An antibody Fv against a DUF7660 domain-containing protein

The surface we want to cover is a mostly helical patch on a DUF7660 domain-containing protein from Pseudomonadota. It is rich in acidic side chains, with arginines and hydrophobic residues set among them.

Here is the target: MSFERVRDIQTKEDLADFVGEFREGLVLNPNDWENPDLERFLAAMEAWIRSIDMYAKNSGDNEVISPSWSTFAKILCASKVYE

And here is the starting Fv: VH: EVQLQQSGPELVQPGASVKISCKTSGYTGKYYVIHWVKQSHGKSLEWIGGIFVRDGKASYKQSFKDKATLTVDKSSSTAYMELNSLTSEDSAVYYCATNFLAYWGQGTLVTVSA VL: DILLTQSPAILSVSPGERVSFSCRASQSSSRALHWFQQRINGSPRLLIEYRGILASGIPSRFSGSGSGTDFTLTINSVESEDIADYYCQQADRSDYTFGSGTKLEIK

Predicted structure:
């Protein structure tokens, strides 16, 4: 999975704008979502967060281990598609 | 505040194409969708489609898939809608809007001469 | 597809009266329902978000309510500037759907 859409997020305002676009994506492109309902989305979120060290190791993206607005956006993106 | 400025009115012949523009100001990033909405004289609003500015991915209402093409120029923050094979049924005011339809352009009148 | 049916097509009221606009969805939904105003020669203007939240700059005489399939926009005391068409709108299933509209006339 790719986080190119969210790597420029630095502020809470950036994150809010992204979440707005992300919500529109659920309406416009629901077939792109593996986890389109709340329970599945939250389950995917939990599973990905518990595996985040393995993701960091495999991708070289070590910033996801630290809390940041960009990390939160990456968690949201992963929750959409993570199985 | 977000503002949307549309190109001016168009008078076109049947069978031609037209491309109308929508320039966005007041956003600092690229995390938004530009929607296009048709309003024929005396009728309700019809959503045409939307385009994600960041990646240029467009989604269309099924009835407009063969009529409209949405594009975006990220460097100028300008979205475009091209309408092809125009008929009198395409005469309408066309709006762009963003942020779940919270902000609207002024409208572009397209008149297809009989 | 969700159909949004607005009734009546025309409301005619006197200044200062309370008026209510009806919007009925063809399916029950937890989805956001919004209300728009469109004056003659104007662009649509967002009035109400998420059934009952006033949009920025909208006078408090406007309110929204409802759930399930039945939604209402209310103007507590109609003013002459409220002459317009009113639309409900819902986003669902790769579509933004507008209601048929209700024209408000004063008199």
């Amino acid at each position: 999975m790719s986080f190119e859409r969210v790597r420029d997020i630095q502020t809470k305002e950036d994150l809010a704008d992204f979440v707005g676009e992300f919500r529109e994506g659920l309406v416009l492109n629901p077939n792109d979502w593996e986890n389109p309902d709340l329970e599945r989305f939250l389950a995917a979120m939990e599973a990905w967060i518990r595996s985040i060290d393995m993701y960091a190791k495999n991708s070289g993206d070590n910033e996801v281990i630290s809390p940041s607005w960009s990390t939160f956006a990456k968690i949201l993106c992963a929750s959409k598609v993570y199985e | 505040e977000v503002q949307l400025q549309q190109s001016g009115p168009e008078l076109v012949q049947p069978g031609a194409s037209v491309k109308i523009s929508c320039k966005t100001s007041g956003y600092t990033g690229k995390y938004y969708v530009i929607h296009w909405v048709k309003q024929s004289h005396g009728k309700s609003l019809e959503w045409i489609g939307g385009i994600f500015v960041r990646d240029g991915k467009a989604s269309y209402k099924q009835s407009f898939k063969d009529k409209a093409t949405l594009t975006v120029d990220k460097s100028s923050s300008t979205a475009y809608m091209e309408l092809n094979s125009l008929t009198s049924e395409d005469s309408a005011v066309y709006y762009c809007a963003t942020n779940f339809l919270a902000y609207w352009g002024q409208g572009t009148l397209v008149t297809v001469s009989a | 597809d969700i159909l949004l049916t607005q009734s009546p097509a025309i409301l005619s009221v006197s200044p200062g009266e309370r008026v209510s606009f009806s919007c009925r969805a063809s399916q029950s939904s937890s989805r956001a329902l919004h209300w728009f105003q469109q004056r003659i020669n104007g662009s649509p203007r967002l009035l109400i978000e998420y059934r009952g939240i006033l949009a920025s700059g909208i006078p408090s005489r406007f309110s929204g309510s409802g759930s399930g399939t039945d939604f209402t926009l209310t103007i507590n005391s109609v003013e002459s500037e409220d002459i317009a068409d009113y639309y409900c709108q819902q986003a669902d299933r790769s579509d933004y759907t507008f209601g048929s509209g209700t024209k408000l006339e004063i008199k």

Everything we conclude about binding comes from computed structures and computed outcomes, with nothing measured. Numbering runs sequentially along each chain. Binder residues always carry VH or VL, and unlabelled residues are the target's.

At the start, VH Tyr31 lies against Ile9, Asp17, Phe18 and Glu21 and hydrogen-bonds to the backbone of Arg5. VH Val33, VH His35, VH Phe100 and VL Tyr96 gather around Glu24, while VH Trp47 and VH Phe52 cover Leu28. Each variant is built on and compared with the best design so far, which we call the reference.

We begin with VH Arg54 to Ala, VH Ser59 to Gly and VL Tyr96 to His. This variant scores below the reference. VH Ala54 gives up a salt bridge with Asp8 and hydrogen bonds to the backbone of Glu4 and Arg5. The other substitutions remove hydrogen bonds to Asn29 and Glu24, so any of these losses could be responsible.

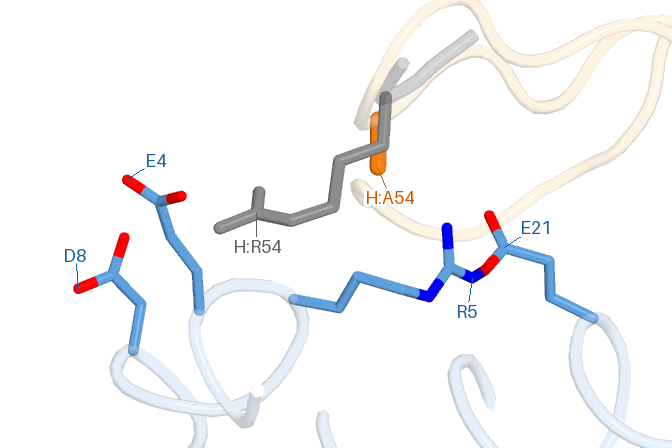
VH Arg54 to Ala, with the old side chain gray, the new one orange, and the target's Glu4, Arg5, Asp8 and Glu21 blue. Throughout, dashed lines are the polar contacts of just the one model drawn; a bond that most other predictions lack is treated as absent in the text.

Next come VL Asp92 to Arg and VL Tyr96 to Trp. Together they are expected to hurt. The tryptophan still rests on Val27 and Leu28, but it has no hydroxyl, and the hydrogen bond to Glu24 goes. VL Arg92 finds no lasting partner.

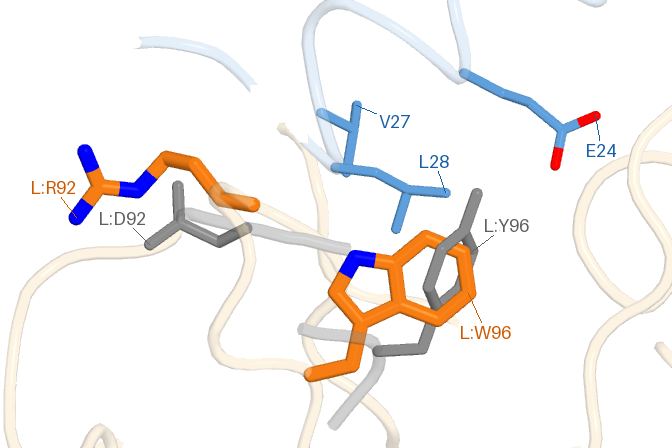
VL Tyr96 to Trp and VL Asp92 to Arg, with Glu24, Val27 and Leu28.

Now take VH Tyr32 to Ile, VH Val33 to Phe, VH Arg54 to Tyr and VH Phe100 to Asn. The result scores far below the reference. The binder cannot be placed reliably, so we have no new contacts to read. Crowding near Glu24, where the small VH Val33 sits, is one possibility.

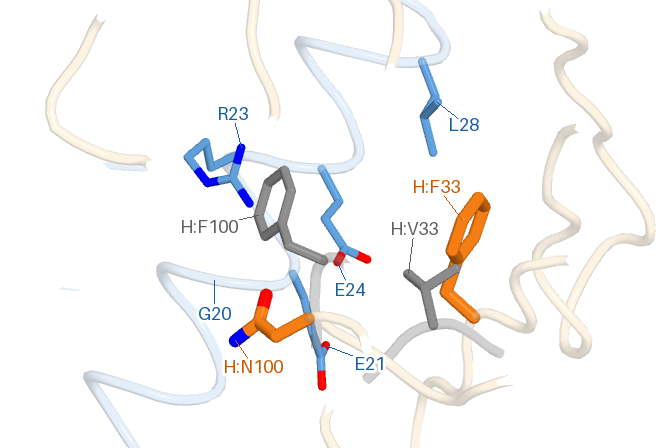
VH Phe100 to Asn and VH Val33 to Phe, with Glu21, Arg23 and Glu24.

Another variant combines VH Val33 to Lys, VH Ser59 to Ile, VH Asn99 to Lys and VH Phe100 to Arg. It is expected to hurt badly. Again the modelled arrangement is too uncertain to interpret. Simply adding positive charge opposite an acidic surface does not seem to be enough.

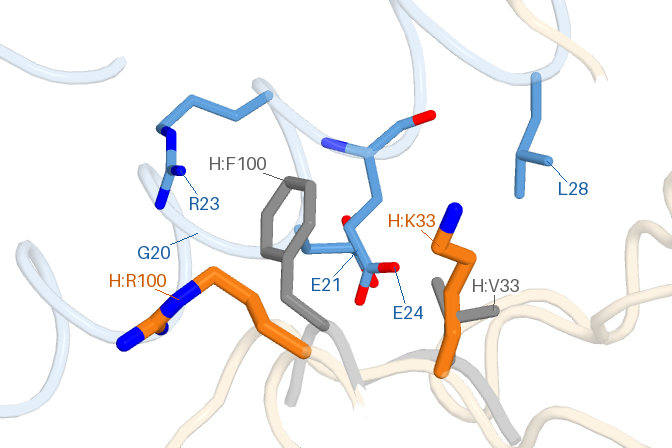
VH Phe100 to Arg and VH Val33 to Lys, laid onto the earlier design's pose, with Glu21, Arg23 and Glu24.

Consider VH Arg54 to Lys, VH Ser59 to Gly, VL Tyr50 to Val and VL Tyr96 to Gly. This scores about level, so we keep the starting design. The lysine preserves the salt bridge with Asp8, but the tyrosines' hydrogen bonds to Arg23 and Glu24 disappear. New links from VH Tyr27 to Asp17, and from VH Lys30 to Asp8 and Asp14, may compensate.

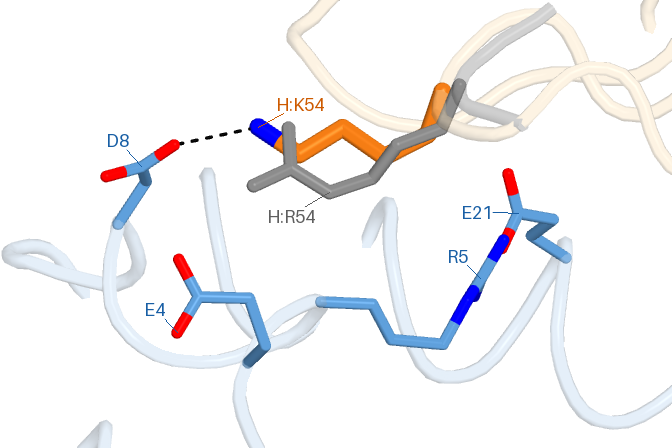
VH Arg54 to Lys, with Glu4, Arg5, Asp8 and Glu21.

We turn to VH Arg54 to Ser and VL Arg93 to Gln. The pair scores above the reference, and both are carried forward. The Asp8 salt bridge is gone, but VH Ser54 hydrogen-bonds to Arg5 and Glu21, and its backbone and that of VH Val53 also engage Glu21. A short polar side chain plausibly lets the loop settle around that carboxylate. VL Gln93 makes no persistent contact, though we cannot exclude a contribution.

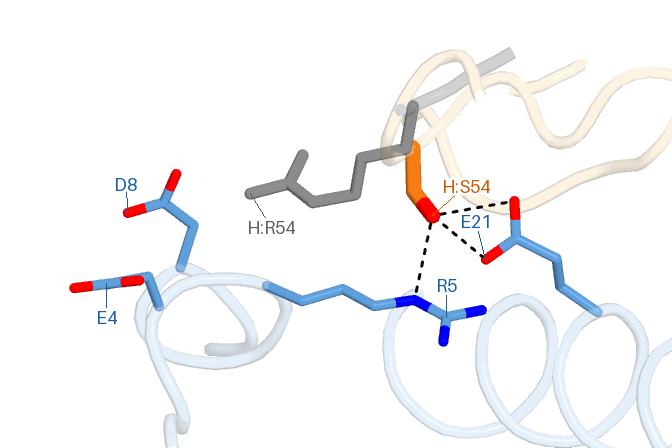
VH Arg54 to Ser, with Glu4, Arg5, Asp8 and Glu21.

On that background come VH Tyr31 to Phe, VH Asn99 to Pro and VH Phe100 to Gln. They are expected to hurt. The binder shifts on the target, and VH Phe31 leaves the patch around Ile9 and Phe18. VH Pro99 meets Glu21 and VH Gln100 meets Gly20 and Glu24, apparently without making up the loss.

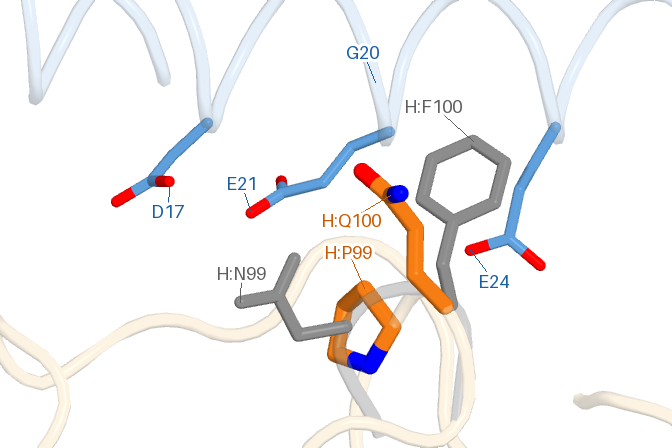
VH Phe100 to Gln and VH Asn99 to Pro, with Gly20, Glu21 and Glu24, the old binder laid onto the new pose.

With VH Lys57 to Ser, VH Ala58 to Thr and VH Phe100 to Arg, we expect little change, and the reference stands. VH Arg100 loses the ring's packing against Arg23 and Glu24 and puts its positive charge near Arg23. Hydrogen bonds gained from VH Tyr27 to Asp17 and from VH Ser59 to the Leu28 backbone may offset that.

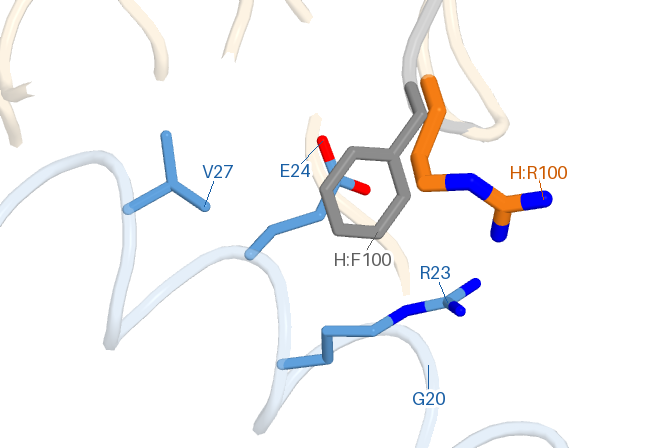
VH Phe100 to Arg, with Gly20, Arg23, Glu24 and Val27.

What about VH Tyr31 to Leu, VH Ser59 to Ala and VH Phe100 to Leu? This variant scores far below the reference. Of the tyrosine's broad footprint, VH Leu31 retains only Arg5. VH Ala59 cannot hydrogen-bond to Asn29, VH Leu100 only grazes Glu24, and the backbone bonds from VH Val53 and VH Ser54 to Glu21 vanish. The damage looks widely spread.

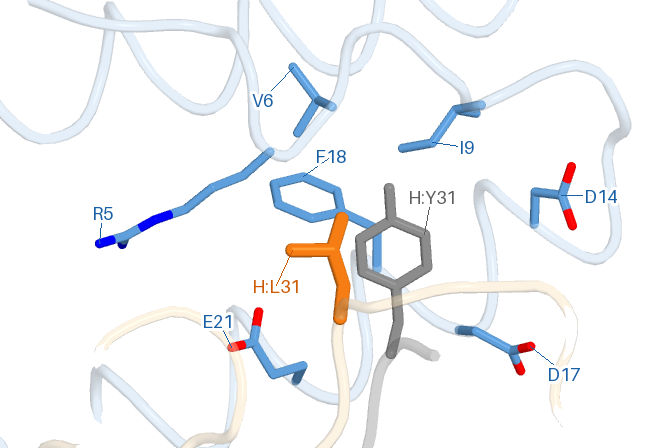
VH Tyr31 to Leu, with Arg5, Ile9, Asp17, Phe18 and Glu21.

Next we have VH Tyr27 to Phe, VH Lys30 to Arg, VH Tyr31 to Ala and VH Ser59 to Tyr. The combination is expected to hurt. VH Ala31 loses touch with the target, and several backbone bonds to Glu21 go. VH Arg30 reaches Asp17 but approaches the like charge of Arg5. Added packing from VH Tyr59 on Leu28 and Asn29 seems insufficient in return.

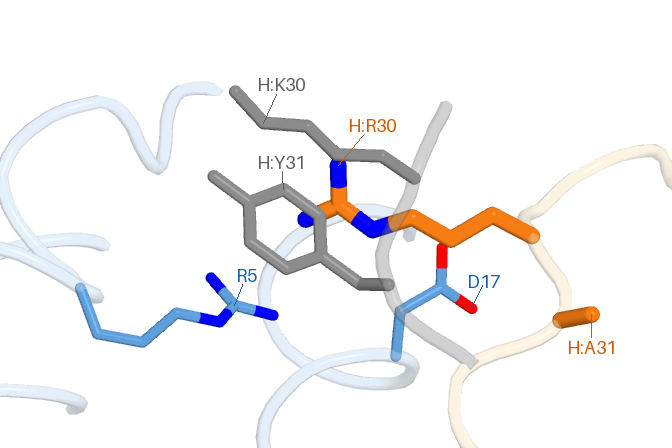
VH Tyr31 to Ala and VH Lys30 to Arg, with Arg5 and Asp17, the old binder laid onto the new pose.

Now try VH Lys30 to Glu, VH Ser54 to Thr and VH Phe100 to Ile. These score far below the reference. Yet VH Thr54 still hydrogen-bonds to Arg5 and Glu21, and VH Ile100 keeps the phenylalanine's contacts. Backbone bonds to Glu21 are lost, and VH Glu30 may be repelled by that acid, but the contacts do not fully explain so large a drop.

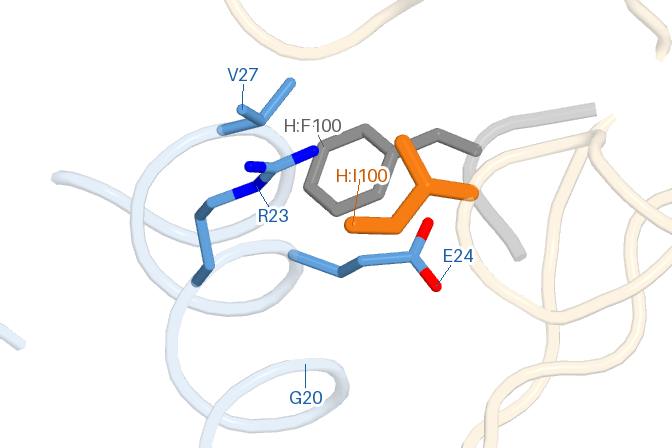
VH Phe100 to Ile, with Gly20, Arg23, Glu24 and Val27.

A variant with VH Tyr31 to Phe, VH Tyr32 to Asn and VH Val53 to Phe scores below the reference. Here VH Phe31 keeps the ring's packing but, lacking the hydroxyl, cannot bond to the Arg5 backbone. VH Asn32 preserves its backbone bond to Glu21, whereas VH Phe53 does not. Either missing bond might matter.

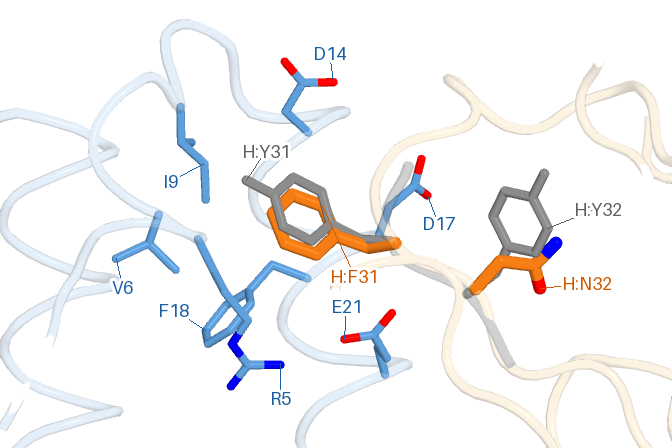
VH Tyr31 to Phe and VH Tyr32 to Asn, with Arg5, Ile9, Phe18 and Glu21.

Then come VH Val33 to Leu, VH Ser54 to Arg and VL Ser94 to Trp. They are expected to hurt a great deal. VH Arg54 recovers the Asp8 salt bridge at the expense of hydrogen bonds to Arg5 and Glu21. VH Leu33 adds contact with Glu21, and VL Trp94 with Pro30 and Asn31. Extra bulk may be disturbing the fit around Glu21.

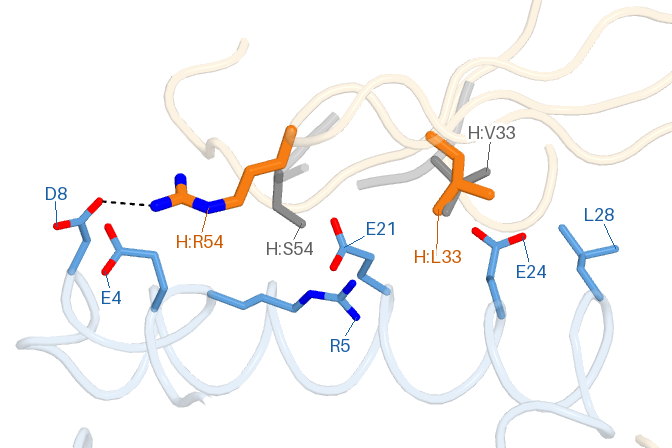
VH Ser54 to Arg and VH Val33 to Leu, with Arg5, Asp8, Glu21 and Glu24.

Take VH Asn99 to Leu, VH Phe100 to Arg and VL Ser94 to Gly. The outcome is roughly a tie, and nothing is carried forward. VH Arg100 forms a salt bridge with Glu24 while lying close to Arg23, so attraction and repulsion may cancel. VH Leu99 has no stable partner, and VL Gly94 trades a hydrogen bond to the Leu28 backbone for one to the Val27 backbone.

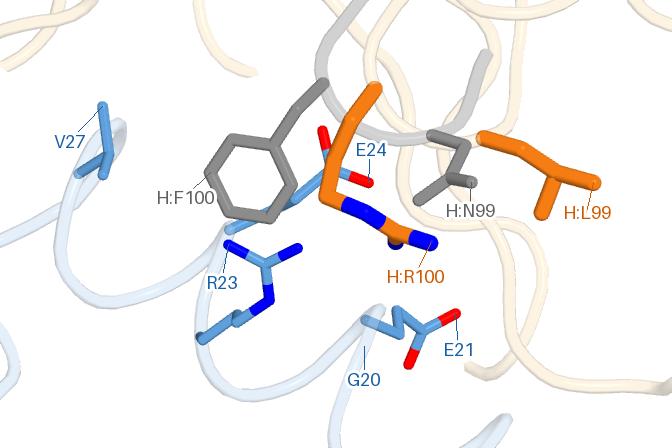
VH Phe100 to Arg and VH Asn99 to Leu, with Glu21, Arg23 and Glu24.

We move to VH Phe100 to Gly, VL Gly52 to Ser, VL Gln93 to Lys and VL Ser94 to Gly. These are expected neither to help nor to hurt, and the reference stays. VH Gly100 loses the packing on Arg23 and Glu24 but keeps its backbone bond to Glu24, while VL Gly94 again bonds to Val27. The ring appears dispensable, at least in this company.

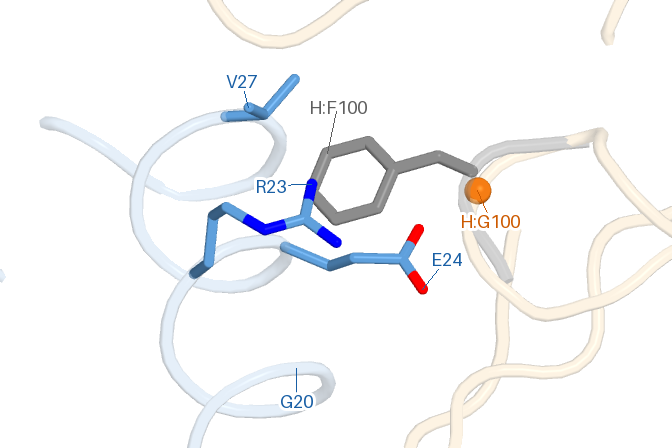
VH Phe100 to Gly, with Gly20, Arg23, Glu24 and Val27.

How about VH Phe52 to Ile, VH Ser54 to Asp and VH Phe100 to Tyr? This scores on a par with the reference, which we retain. VH Ile52 keeps Glu21 but lets go of Glu24, Gly25 and Leu28, and VH Tyr100 packs much as before. Hydrogen bonds to Glu21 are lost, perhaps balanced by a salt bridge from VH Asp54 to Arg5.

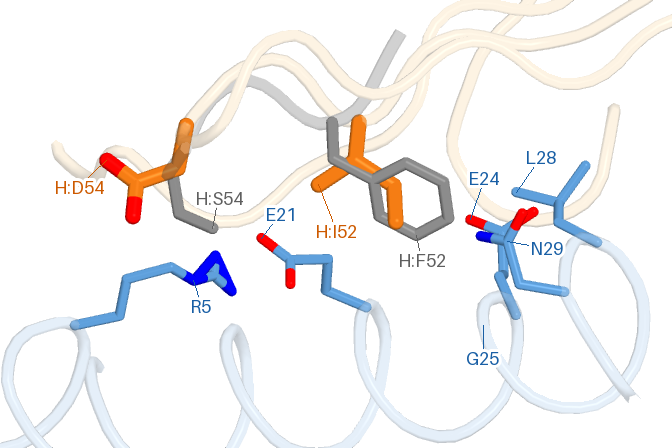
VH Phe52 to Ile and VH Ser54 to Asp, with Arg5, Glu21, Gly25 and Leu28.

Now consider VH Ile34 to Met, VH Asn99 to Lys, VH Phe100 to Arg and VL Ala91 to Ser. The set is expected to help, and becomes the reference. Where VH Asn99 only brushes Glu24, the longer, charged VH Lys99 pairs with Asp17. VH Arg100 pairs with Glu24, despite nearby Arg23, and the other substitutions add no contacts. Since that arginine also appears in level variants, the lysine is a tempting explanation, though it is not isolated. Remember that both appear alongside VH Lys33 and VH Ile59 in a variant that scores far below its reference, so context seems to matter.

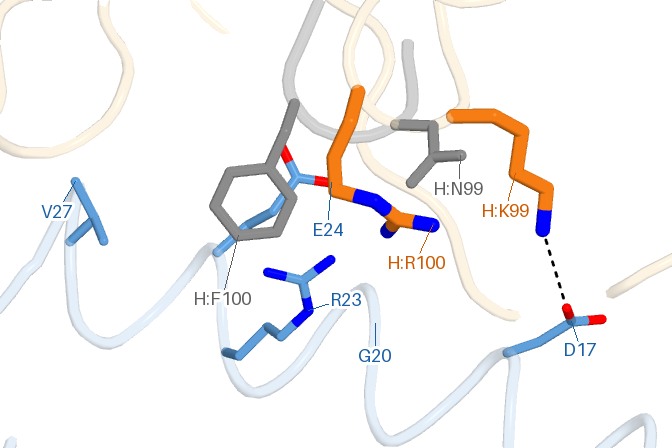
VH Phe100 to Arg and VH Asn99 to Lys, with Asp17, Arg23 and Glu24.

To this we add VL Arg51 to Ala, VL Ser94 to Gly and VL Asp95 to Pro. The variant scores above the reference, and all three are kept. VL Gly94 exchanges packing on Leu28 for a backbone-to-backbone bond with Val27, and VL Tyr96 gains a hydrogen bond to Glu24 while leaving Val27. The other substituted positions have no lasting target contact, before or after. Because the glycine also occurs in level variants, the gain may involve proline shaping the loop, or the removal of charges.

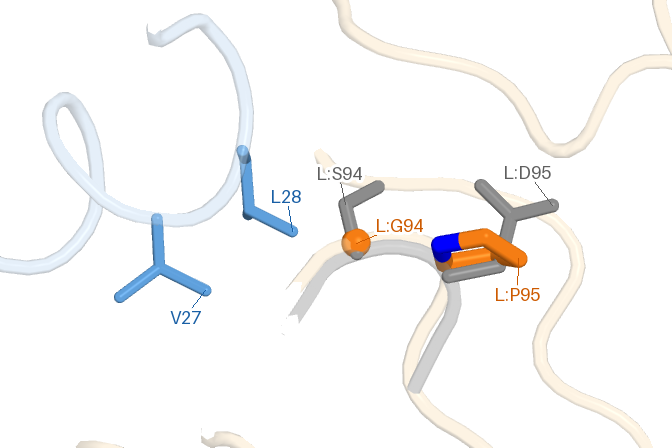
VL Ser94 to Gly and VL Asp95 to Pro, with Val27 and Leu28.

That brings us to the best design overall: VH: EVQLQQSGPELVQPGASVKISCKTSGYTGKYYVMHWVKQSHGKSLEWIGGIFVSDGKASYKQSFKDKATLTVDKSSSTAYMELNSLTSEDSAVYYCATKRLAYWGQGTLVTVSA VL: DILLTQSPAILSVSPGERVSFSCRASQSSSRALHWFQQRINGSPRLLIEYAGILASGIPSRFSGSGSGTDFTLTINSVESEDIADYYCQQSDQGPYTFGSGTKLEIK

It scores far above the start, and its interface is predicted with confidence. It carries VH Met34, VH Ser54, VH Lys99 and VH Arg100, together with VL Ala51, VL Ser91, VL Gln93, VL Gly94 and VL Pro95.

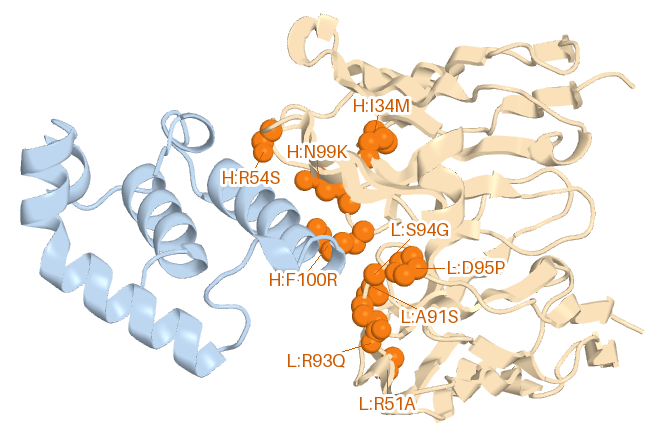
The final complex, with the target pale blue, the binder pale orange and side chains that differ from the start as orange spheres.

So what does this target want? Because the substitutions come in groups, our answers are inferences. The predictions favor tyrosine at VH 31, with its ring against Ile9 and Phe18 and its hydroxyl at the Arg5 backbone. They favor a compact valine at VH 33, and a small polar residue at VH 54, in a loop that offers its backbone to Glu21. On that foundation, they favor long basic side chains at VH 99 and VH 100, paired with Asp17 and Glu24. In the preferred model, VH His35 and VL Tyr96 also hydrogen-bond to Glu24, aromatic rings including VH Trp47 and VH Phe52 cover Leu28, and VL Gly94 meets the Val27 backbone.

The predictions argue against replacing VH Tyr31 or enlarging VH Val33, since every variant that does either scores below its reference. They also discourage giving up the hydrogen bonds to Glu21 without compensation, or adding positive charge with no particular acidic partner in reach.